The target is a bacterial four helix bundle protein.

Target sequence: MKTFRTFRLASKFYKLCRALPLKGTMRDQLLRAASSIALNLAEGRGKSSLKDQRRFFHIALGSLRECQAIFILEELEESPAYKVLDSLGAHLYRLIQNMQ

Starting nanobody (VHH), numbered sequentially along the chain: QVQLVESGGGLVQSGDSLRLSCTASGRIISSSDLGWYRQAPGKRRELVADIIIYDVIYYADSVKGRFTISRDNTKDTVYLQMNSLKPEDTAVYYCNAYRVGTNADYWGKGTQVTVSS

Predicted starting complex, target first:
């Protein structure tokens, strides 16, 4: 896990999300989606088959898109967390492309 | 075309220090993930250290506390300070830059580091 750059970025993103001034249902939804990125990266990394790895990485991508939508809805696109999310998306996309 | 050029390798004795430099021909260092990899004869290339964008830093367990990665955006250069060198650090060291926005991946040609006992 220490050498897995995409996971390290997902971890940083989650920590930044915890510090955001969000409340209530939207905060809960963001933290669930943010943790889902990291957890699905970890589970996919542990699979022996490329098909299983790709499936979990695509689930992570779906959660990443959910986070992006929440940031747009909450007008948080200028936050440091959003910049990390953008970089995380680029790394996840590269990870998936390298498996095709 | 962006090129990465490593320098600072050489032959040293156990316990010595070396500083590797990697200079980019374009202004890419501030917007890139930067890393140092190494490959010893007969072994797979391994990640030694990296700085992922927004200062997320990693070191391989074998080099923690001895090696330091850093960058200087004004000189378009990334460094690897290698202290307390051991014979097992002997390898070709490669610089890597990945530009997140362009999905572009660049590698240097490598610089030899040899540590004698």
């Amino acid at each position: 896990m220490k050498t897995f750059r995409t996971f390290r970025l997902a971890s940083k993103f989650y920590k930044l999300c915890r510090a955001l001034p969000l409340k209530g249902t939207m905060r809960d939804q963001l933290l669930r989606a943010a943790s889902s990125i990291a957890l699905n990266l970890a589970e996919g990394r542990g699979k022996s088959s490329l098909k299983d790895q790709r499936r979990f990485f695509h689930i992570a991508l779906g959660s990443l898109r959910e986070c992006q939508a929440i940031f747009i809805l909450e007008e948080l696109e200028e936050s440091p967390a959003y910049k990390v999310l953008d970089s995380l998306g680029a790394h996840l996309y590269r990870l998936i492309q390298n498996m095709q | 075309q962006v090129q990465l050029v490593e320098s600072g390798g050489g032959l040293v004795q156990s316990g010595d220090s070396l500083r590797l430099s990697c200079t980019a021909s374009g202004r890419i260092i501030s917007s890139s993930d930067l890393g140092w990899y190494r490959q010893a004869p007969g072994k797979r290339r391994e990640l030694v250290a990296d700085i992922i964008i927004y200062d997320v830093i990693y070191y391989a367990d074998s080099v923690k506390g001895r090696f330091t990665i850093s960058r200087d955006n004004t000189k378009d250069t990334v460094y690897l300070q290698m202290n307390s060198l051991k014979p097992e650090d002997t390898a070709v060291y490669y610089c890597n830059a990945y530009r997140v926005g362009t999905n572009a991946d660049y590698w240097g040609k490598g610089t030899q580091v040899t540590v004698s006992s």

All structures and binding outcomes here are computational predictions, and none has been measured.

## Variant 1: V100D

The model suggests that V100D leaves affinity lower than in the starting design, our initial reference. V100, in the binder's CDR3, rests against target A90 and H91, and with aspartate there the complex cannot be placed reliably. Putting a charge against this partly nonpolar patch may be costly.

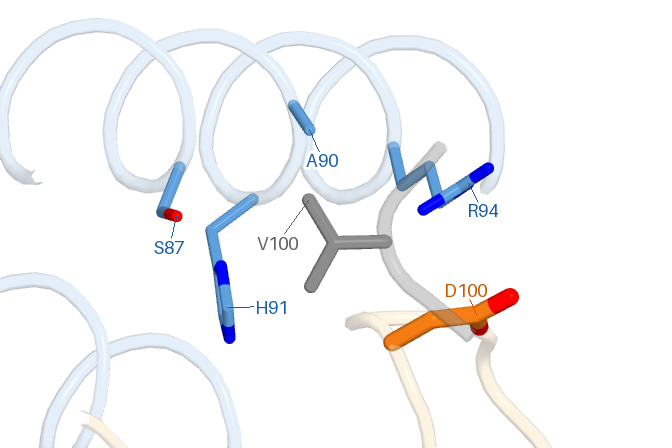
V100D near target S87, A90, H91 and R94, with the old side chain in gray, the new one in orange and target residues in blue. Dashes in these pictures mark polar contacts in a single prediction; the description keeps to bonds found in a majority of the models.

## Variant 2: V100I

Computed for V100I: weaker binding. Isoleucine keeps valine's branched, hydrophobic character and adds just one carbon, yet the docking becomes uncertain. The old contacts with target A90 and H91 do not explain this sensitivity.

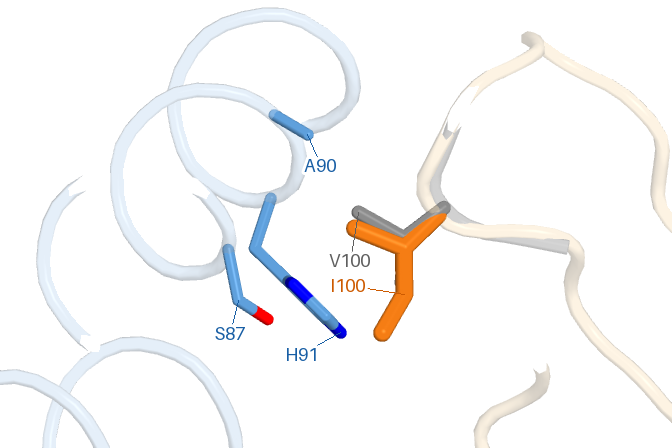
V100I overlaid on the reference pose, near target S87, A90 and H91.

## Variant 3: D50W, Y54E, Y98S, V100Y

With D50W, Y54E, Y98S and V100Y, the predicted association seems to deteriorate. In the reference, D50 in CDR2 forms salt bridges with target R5 and R8, while Y54 lies against target K83 and V84 and hydrogen-bonds through backbone to K12. Y98 only grazes target R94, and V100 covers A90 and H91.

The variant has no dependable pose. Losing the charge at 50 is a plausible cause, but the changes cannot be separated.

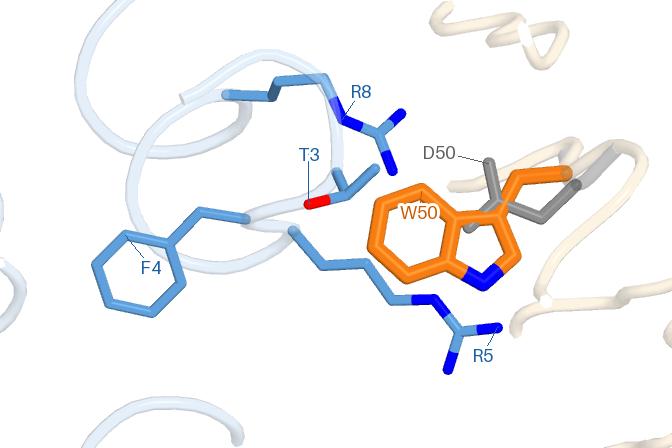
D50W overlaid on the reference pose, near target T3, F4, R5 and R8.

## Variant 4: V100L

The model suggests that V100L lowers affinity. Leucine branches farther from the backbone than valine, and the model no longer settles on a binding mode. Hydrophobicity alone is apparently not enough beside target A90 and H91, so the reference keeps valine.

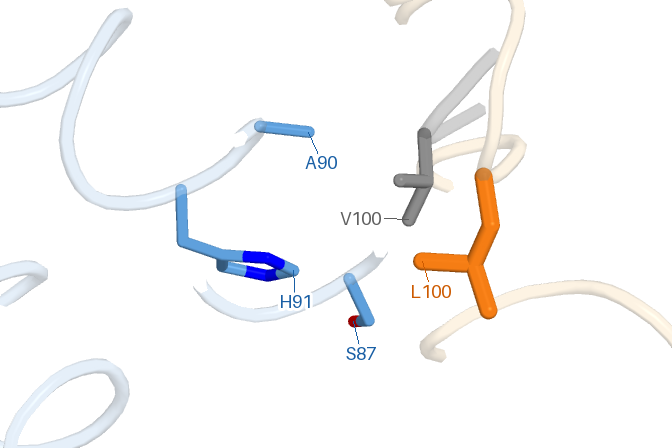
V100L near target S87, A90 and H91.

## Variant 5: Y98D

Computed for Y98D: tighter binding. The CDR3 tyrosine makes only marginal contact with target R94, whereas aspartate forms salt bridges with target K2, R5 and R94. The gain probably comes from placing a negative charge within this basic cluster.

CDR2 also adjusts: I53 replaces I52 against target L9, and Y54 leans on target K12 and hydrogen-bonds to S87. This variant becomes the reference.

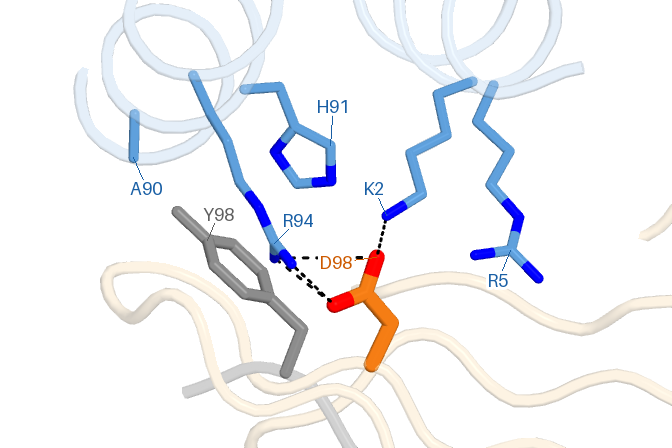
Y98D near target K2, R5, A90, H91 and R94.

## Variant 6: V100Y

With V100Y, the modelled association seems to weaken. Valine in this reference sits against target H91. A tyrosine ring could in principle do the same, but the variant gives no trustworthy pose from which to read a cause. Valine stays.

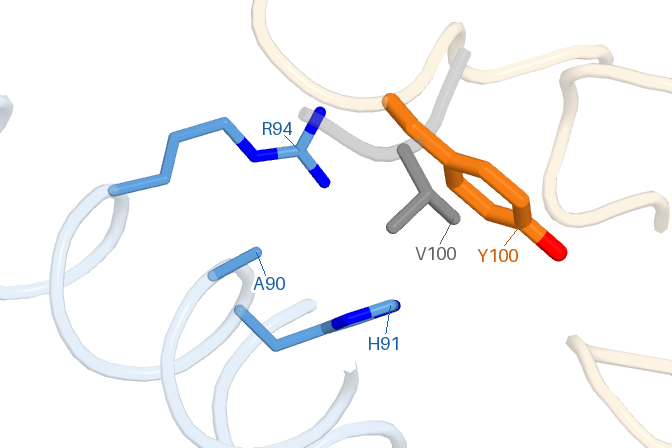
V100Y near target A90, H91 and R94.

## Variant 7: D33N, L34A, G35A, D50A

The model suggests that D33N, L34A, G35A and D50A together leave affinity far lower. In the reference, D33 in CDR1 touches target R5 and hydrogen-bonds to H91, L34 and G35 just brush R5, and D50 pairs with R5 and R8.

The variant's placement is unresolved. Stripping acidic groups from around the target's arginines is a likely cause, though the alanines at 34 and 35 could also disturb the binder itself.

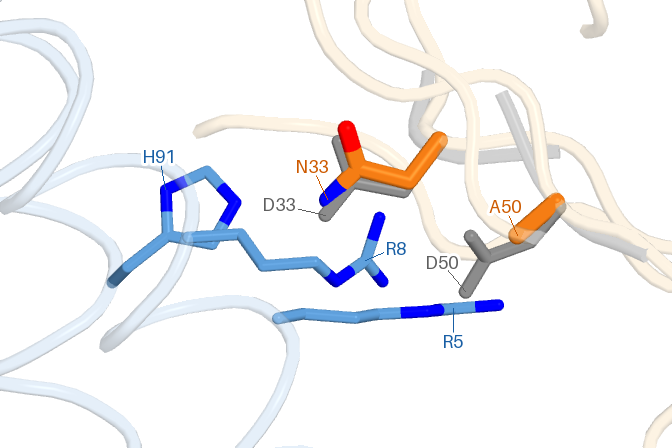
D33N and D50A overlaid on the reference pose, near target R5, R8 and H91.

## Variant 8: G101R

Computed for G101R: much tighter binding. Glycine in CDR3 hardly reaches target A90. Arginine lies along A90 and extends to a salt bridge with target D86, so both its aliphatic stem and its charged tip appear useful.

Elsewhere, D33 gains a salt bridge to target R5, I52 takes L9 back from I53, and Y58 meets K2. Y54 loses its side-chain packing with target K12 and a hydrogen bond to the K83 backbone. The new reference carries Y98D and G101R.

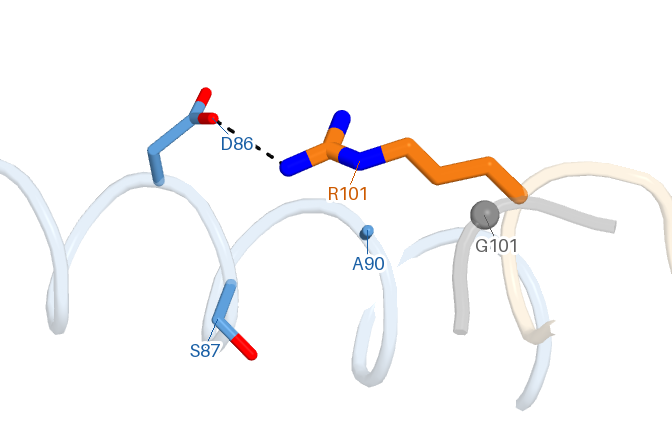
G101R near target D86, S87 and A90.

## Variant 9: V100Y

With V100Y on this reference, the predicted association seems to hold. Tyrosine keeps valine's contacts with target A90 and H91 but not R94. I53 and Y54 regain the contacts they lost in variant 8, while D33, I52 and Y58 give up those they gained.

The same change was unfavorable in variant 6, so R101 may anchor the loop well enough to accommodate the ring. With no clear gain, the reference is unchanged.

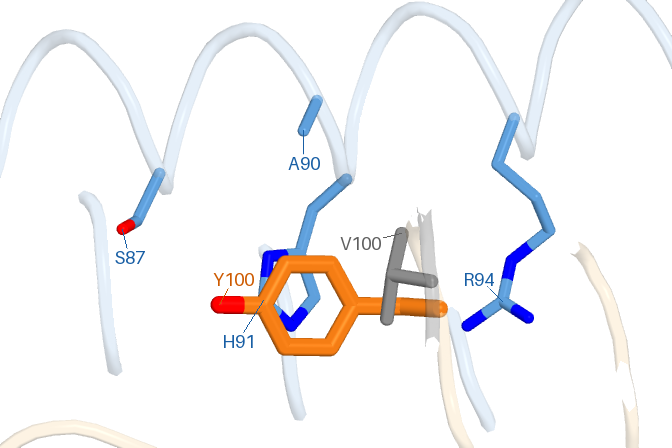
V100Y near target S87, A90, H91 and R94.

## Variant 10: R101T

The model suggests that R101T reduces affinity. Short, neutral threonine loses the salt bridge to target D86 and scarcely contacts A90. Binder D61 also loses its salt bridge to target K2, while Y54 gains a hydrogen bond to the K83 backbone. The result fits a need for reach and positive charge at 101.

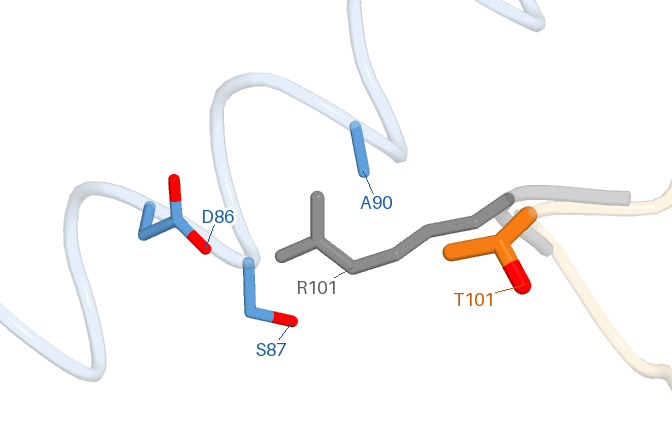
R101T near target D86, S87 and A90.

## Variant 11: D33G, Y54L, R99I, V100A

Computed for D33G, Y54L, R99I and V100A: much weaker binding. Glycine at 33 gives up the salt bridge to target R5 and the hydrogen bond to H91. L54 keeps target V84 but trades K83 for P80, and A100 keeps A90 and H91 but loses R94. Position 99 is peripheral with either residue.

Y58 moves from target K2 and T3 to F4, and D61 loses K2. New contacts from I53 to target S87 and N103 to N98 apparently do not compensate, and the loss cannot be assigned to any single change.

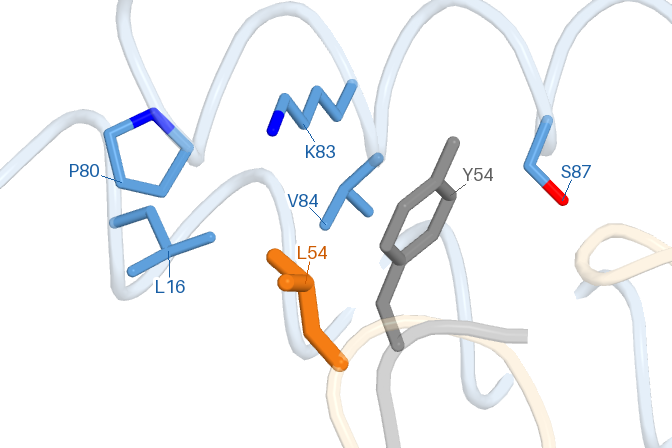
Y54L near target L16, P80, K83, V84 and S87.

## Variant 12: D33G

With D33G alone, the modelled association seems to deteriorate. The links to target R5 and H91 disappear, and glycine makes no lasting contact. Framework Y37 picks up a hydrogen bond to R5, probably a poor substitute for the aspartate, while Y58 and D61 shift as in variant 11. The drop is smaller than in that variant, suggesting that its other changes also carried a cost.

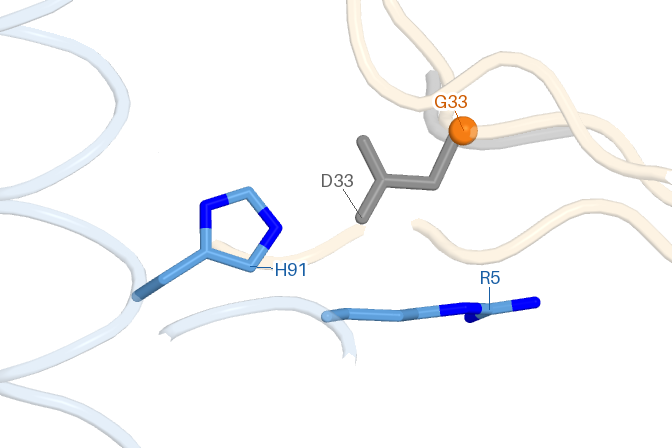
D33G near target R5 and H91.

## Variant 13: R101I

The model suggests that R101I leaves affinity lower than before. Isoleucine cannot pair with target D86 and only skims A90. The other contacts are unchanged, which points to arginine's own interactions as the source of its advantage.

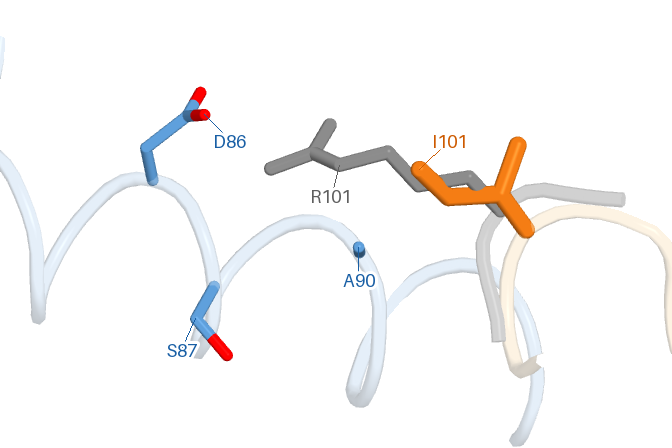
R101I near target D86, S87 and A90.

## Variant 14: D33I, D98F, V100D, R101T

Computed for D33I, D98F, V100D and R101T: far weaker binding, with no reliable docking. The changes remove the charges that pair D33 with target R5, D98 with R5 and R94, and R101 with D86. They also put an acid where valine meets target A90, H91 and R94. V100D and R101T were each unfavorable alone, so several penalties probably combine.

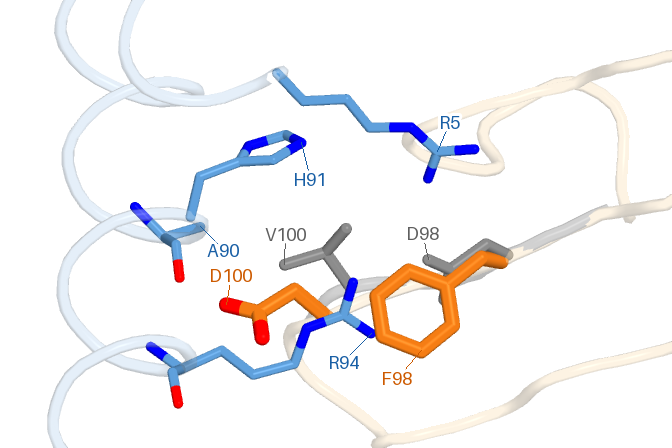
V100D and D98F overlaid on the reference pose, near target R5, A90, H91 and R94.

## Variant 15: D50N, I52V, Y54N, D98E

With D50N, I52V, Y54N and D98E, the predicted association seems to deteriorate sharply. D50N neutralizes the partner of target R5 and R8. I52V shortens a side chain lying against R5, R8 and L9, and Y54N removes the ring from K83 and V84. D98E keeps the charge facing R5 and R94 but lengthens its reach.

The pose is too uncertain to show which matters most. Even conservative-looking changes can be costly in combination.

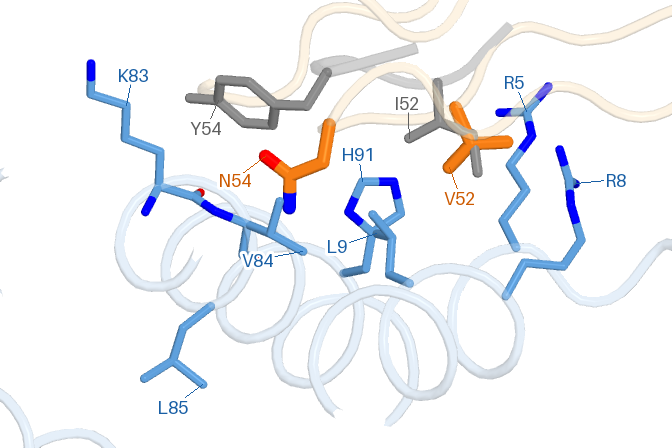
I52V and Y54N overlaid on the reference pose, near target R5, R8, L9, K83, V84 and H91.

## Variant 16: R101F

The model suggests that R101F lowers affinity. Phenylalanine makes real contact with target S87 and A90 but cannot form the salt bridge to D86. I53 and Y54 gain contacts around target L9, K12 and K83, while Y58 loses R8. Threonine, isoleucine and phenylalanine all fall short of arginine, which suggests that charge matters here beyond bulk.

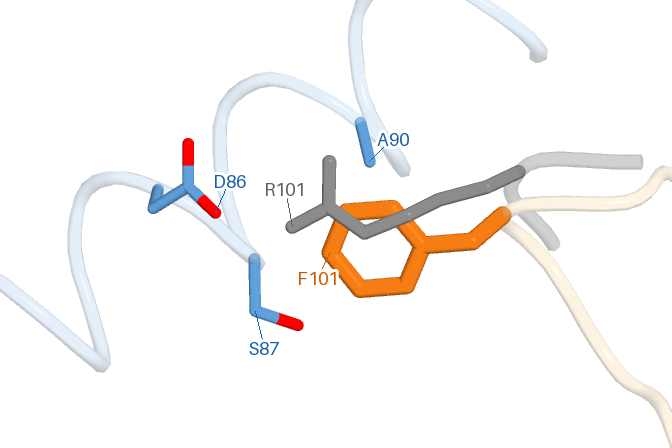
R101F near target D86, S87 and A90.

## Variant 17: V100G

Computed for V100G: much weaker binding, and the complex is poorly defined. Glycine removes the side chain that covers target A90, H91 and R94. It may also loosen the stretch of CDR3 that presents D98 and R101. The reference remains the design from variant 8.

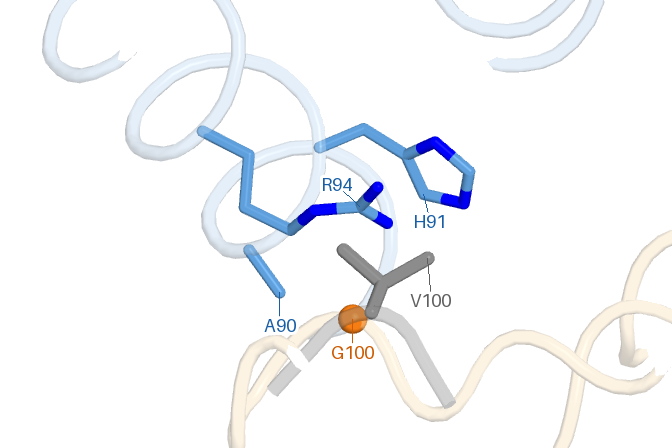
V100G near target A90, H91 and R94.

## Variant 18: I53M, Y54F, Y58W, V100Y

With I53M, Y54F, Y58W and V100Y, the modelled association seems to improve. F54 keeps target K83 and V84 and adds K12 and S87. W58 keeps R8 and exchanges K2 and T3 for the aromatic F4. Y100 stays on target A90 and H91, leaves R94 and hydrogen-bonds to S87. M53, like the isoleucine before it, makes only glancing contacts.

D33 gains packing with target H91 and N103 hydrogen-bonds to N98, while the salt bridges from D33 to R5 and D61 to K2 are lost. V100Y alone was about neutral, so the gain probably involves the CDR2 changes, though none is isolated. This variant becomes the reference.

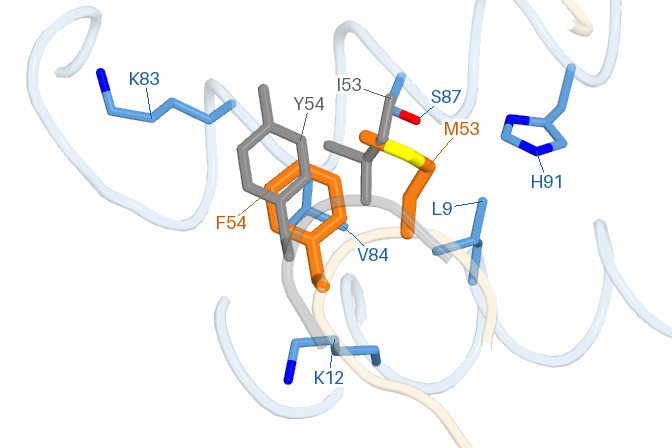
Y54F and I53M near target L9, K12, K83, V84, S87 and H91.

## Variant 19: W58M

The model suggests that W58M leaves affinity far lower. Tryptophan lies against target F4 and R8, whereas methionine loses F4 and contacts R8, L9 and K12 in a shifted pose. I52 loses target R8, and F54 loses K12 and V84. New contacts form from L47 to target R8, M53 to S87 and F54 to D86. The broad ring at 58 may help fix the binder's orientation in a way a flexible chain cannot.

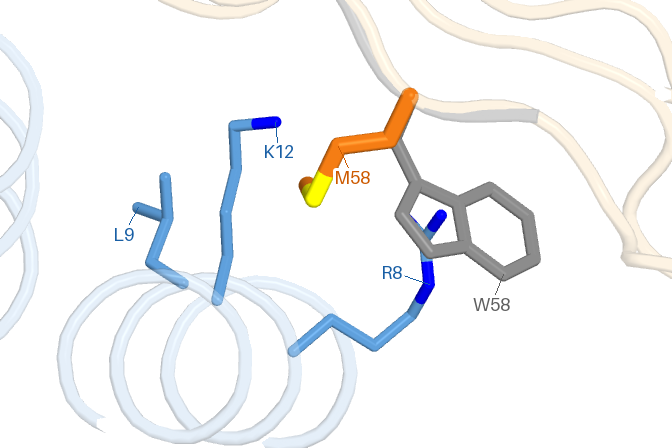
W58M near target R8, L9 and K12, with the reference binder overlaid on the new pose.

## Final design and what the predictions favor

The best design is variant 18, which carries I53M, Y54F, Y58W, Y98D, V100Y and G101R. It has a confidently modelled interface and is predicted to bind much more tightly than the start.

Final sequence: QVQLVESGGGLVQSGDSLRLSCTASGRIISSSDLGWYRQAPGKRRELVADIIMFDVIWYADSVKGRFTISRDNTKDTVYLQMNSLKPEDTAVYYCNADRYRTNADYWGKGTQVTVSS

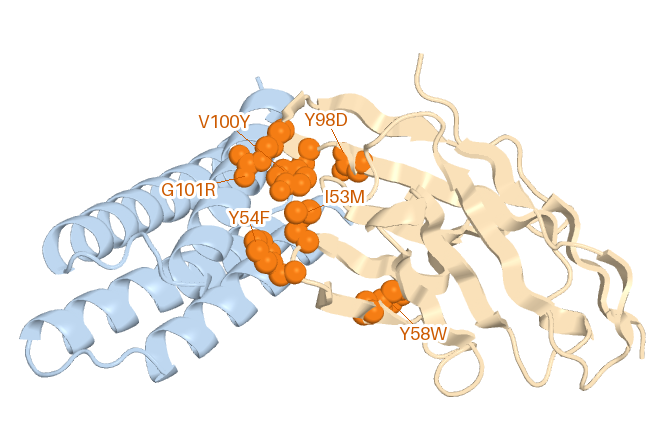
The final complex, with the target in pale blue, the binder in pale orange and side chains that differ from the start as orange spheres.

The predictions favor charge complementarity on this largely basic, helical face. Binder D50 pairs with target R5 and R8, D98 with R5 and R94, and D105 with K2, while D33 touches R5 and hydrogen-bonds to H91. The target's acidic D86 calls for a long, positive side chain, supplied by R101. Support is most direct for positions 33, 98 and 101, since 50 was changed only in combinations and 105 never was.

Around these charges, the model favors close packing: I52 against target R5 and R8, V56 against R8 and K12, and aromatic rings at 54, over K12, K83, V84 and S87, and at 58, over F4 and R8. N103 adds hydrogen bonds to target R94 and N98. Position 100 needs to cover target A90 and H91, with valine or, once R101 is present, tyrosine.

The predictions argue against removing the interface aspartates, putting a neutral residue at 101 or replacing the ring at 58 with methionine. At 100, they disfavor glycine, aspartate and even valine's close relatives isoleucine and leucine, although those last three were tried singly only in the starting design.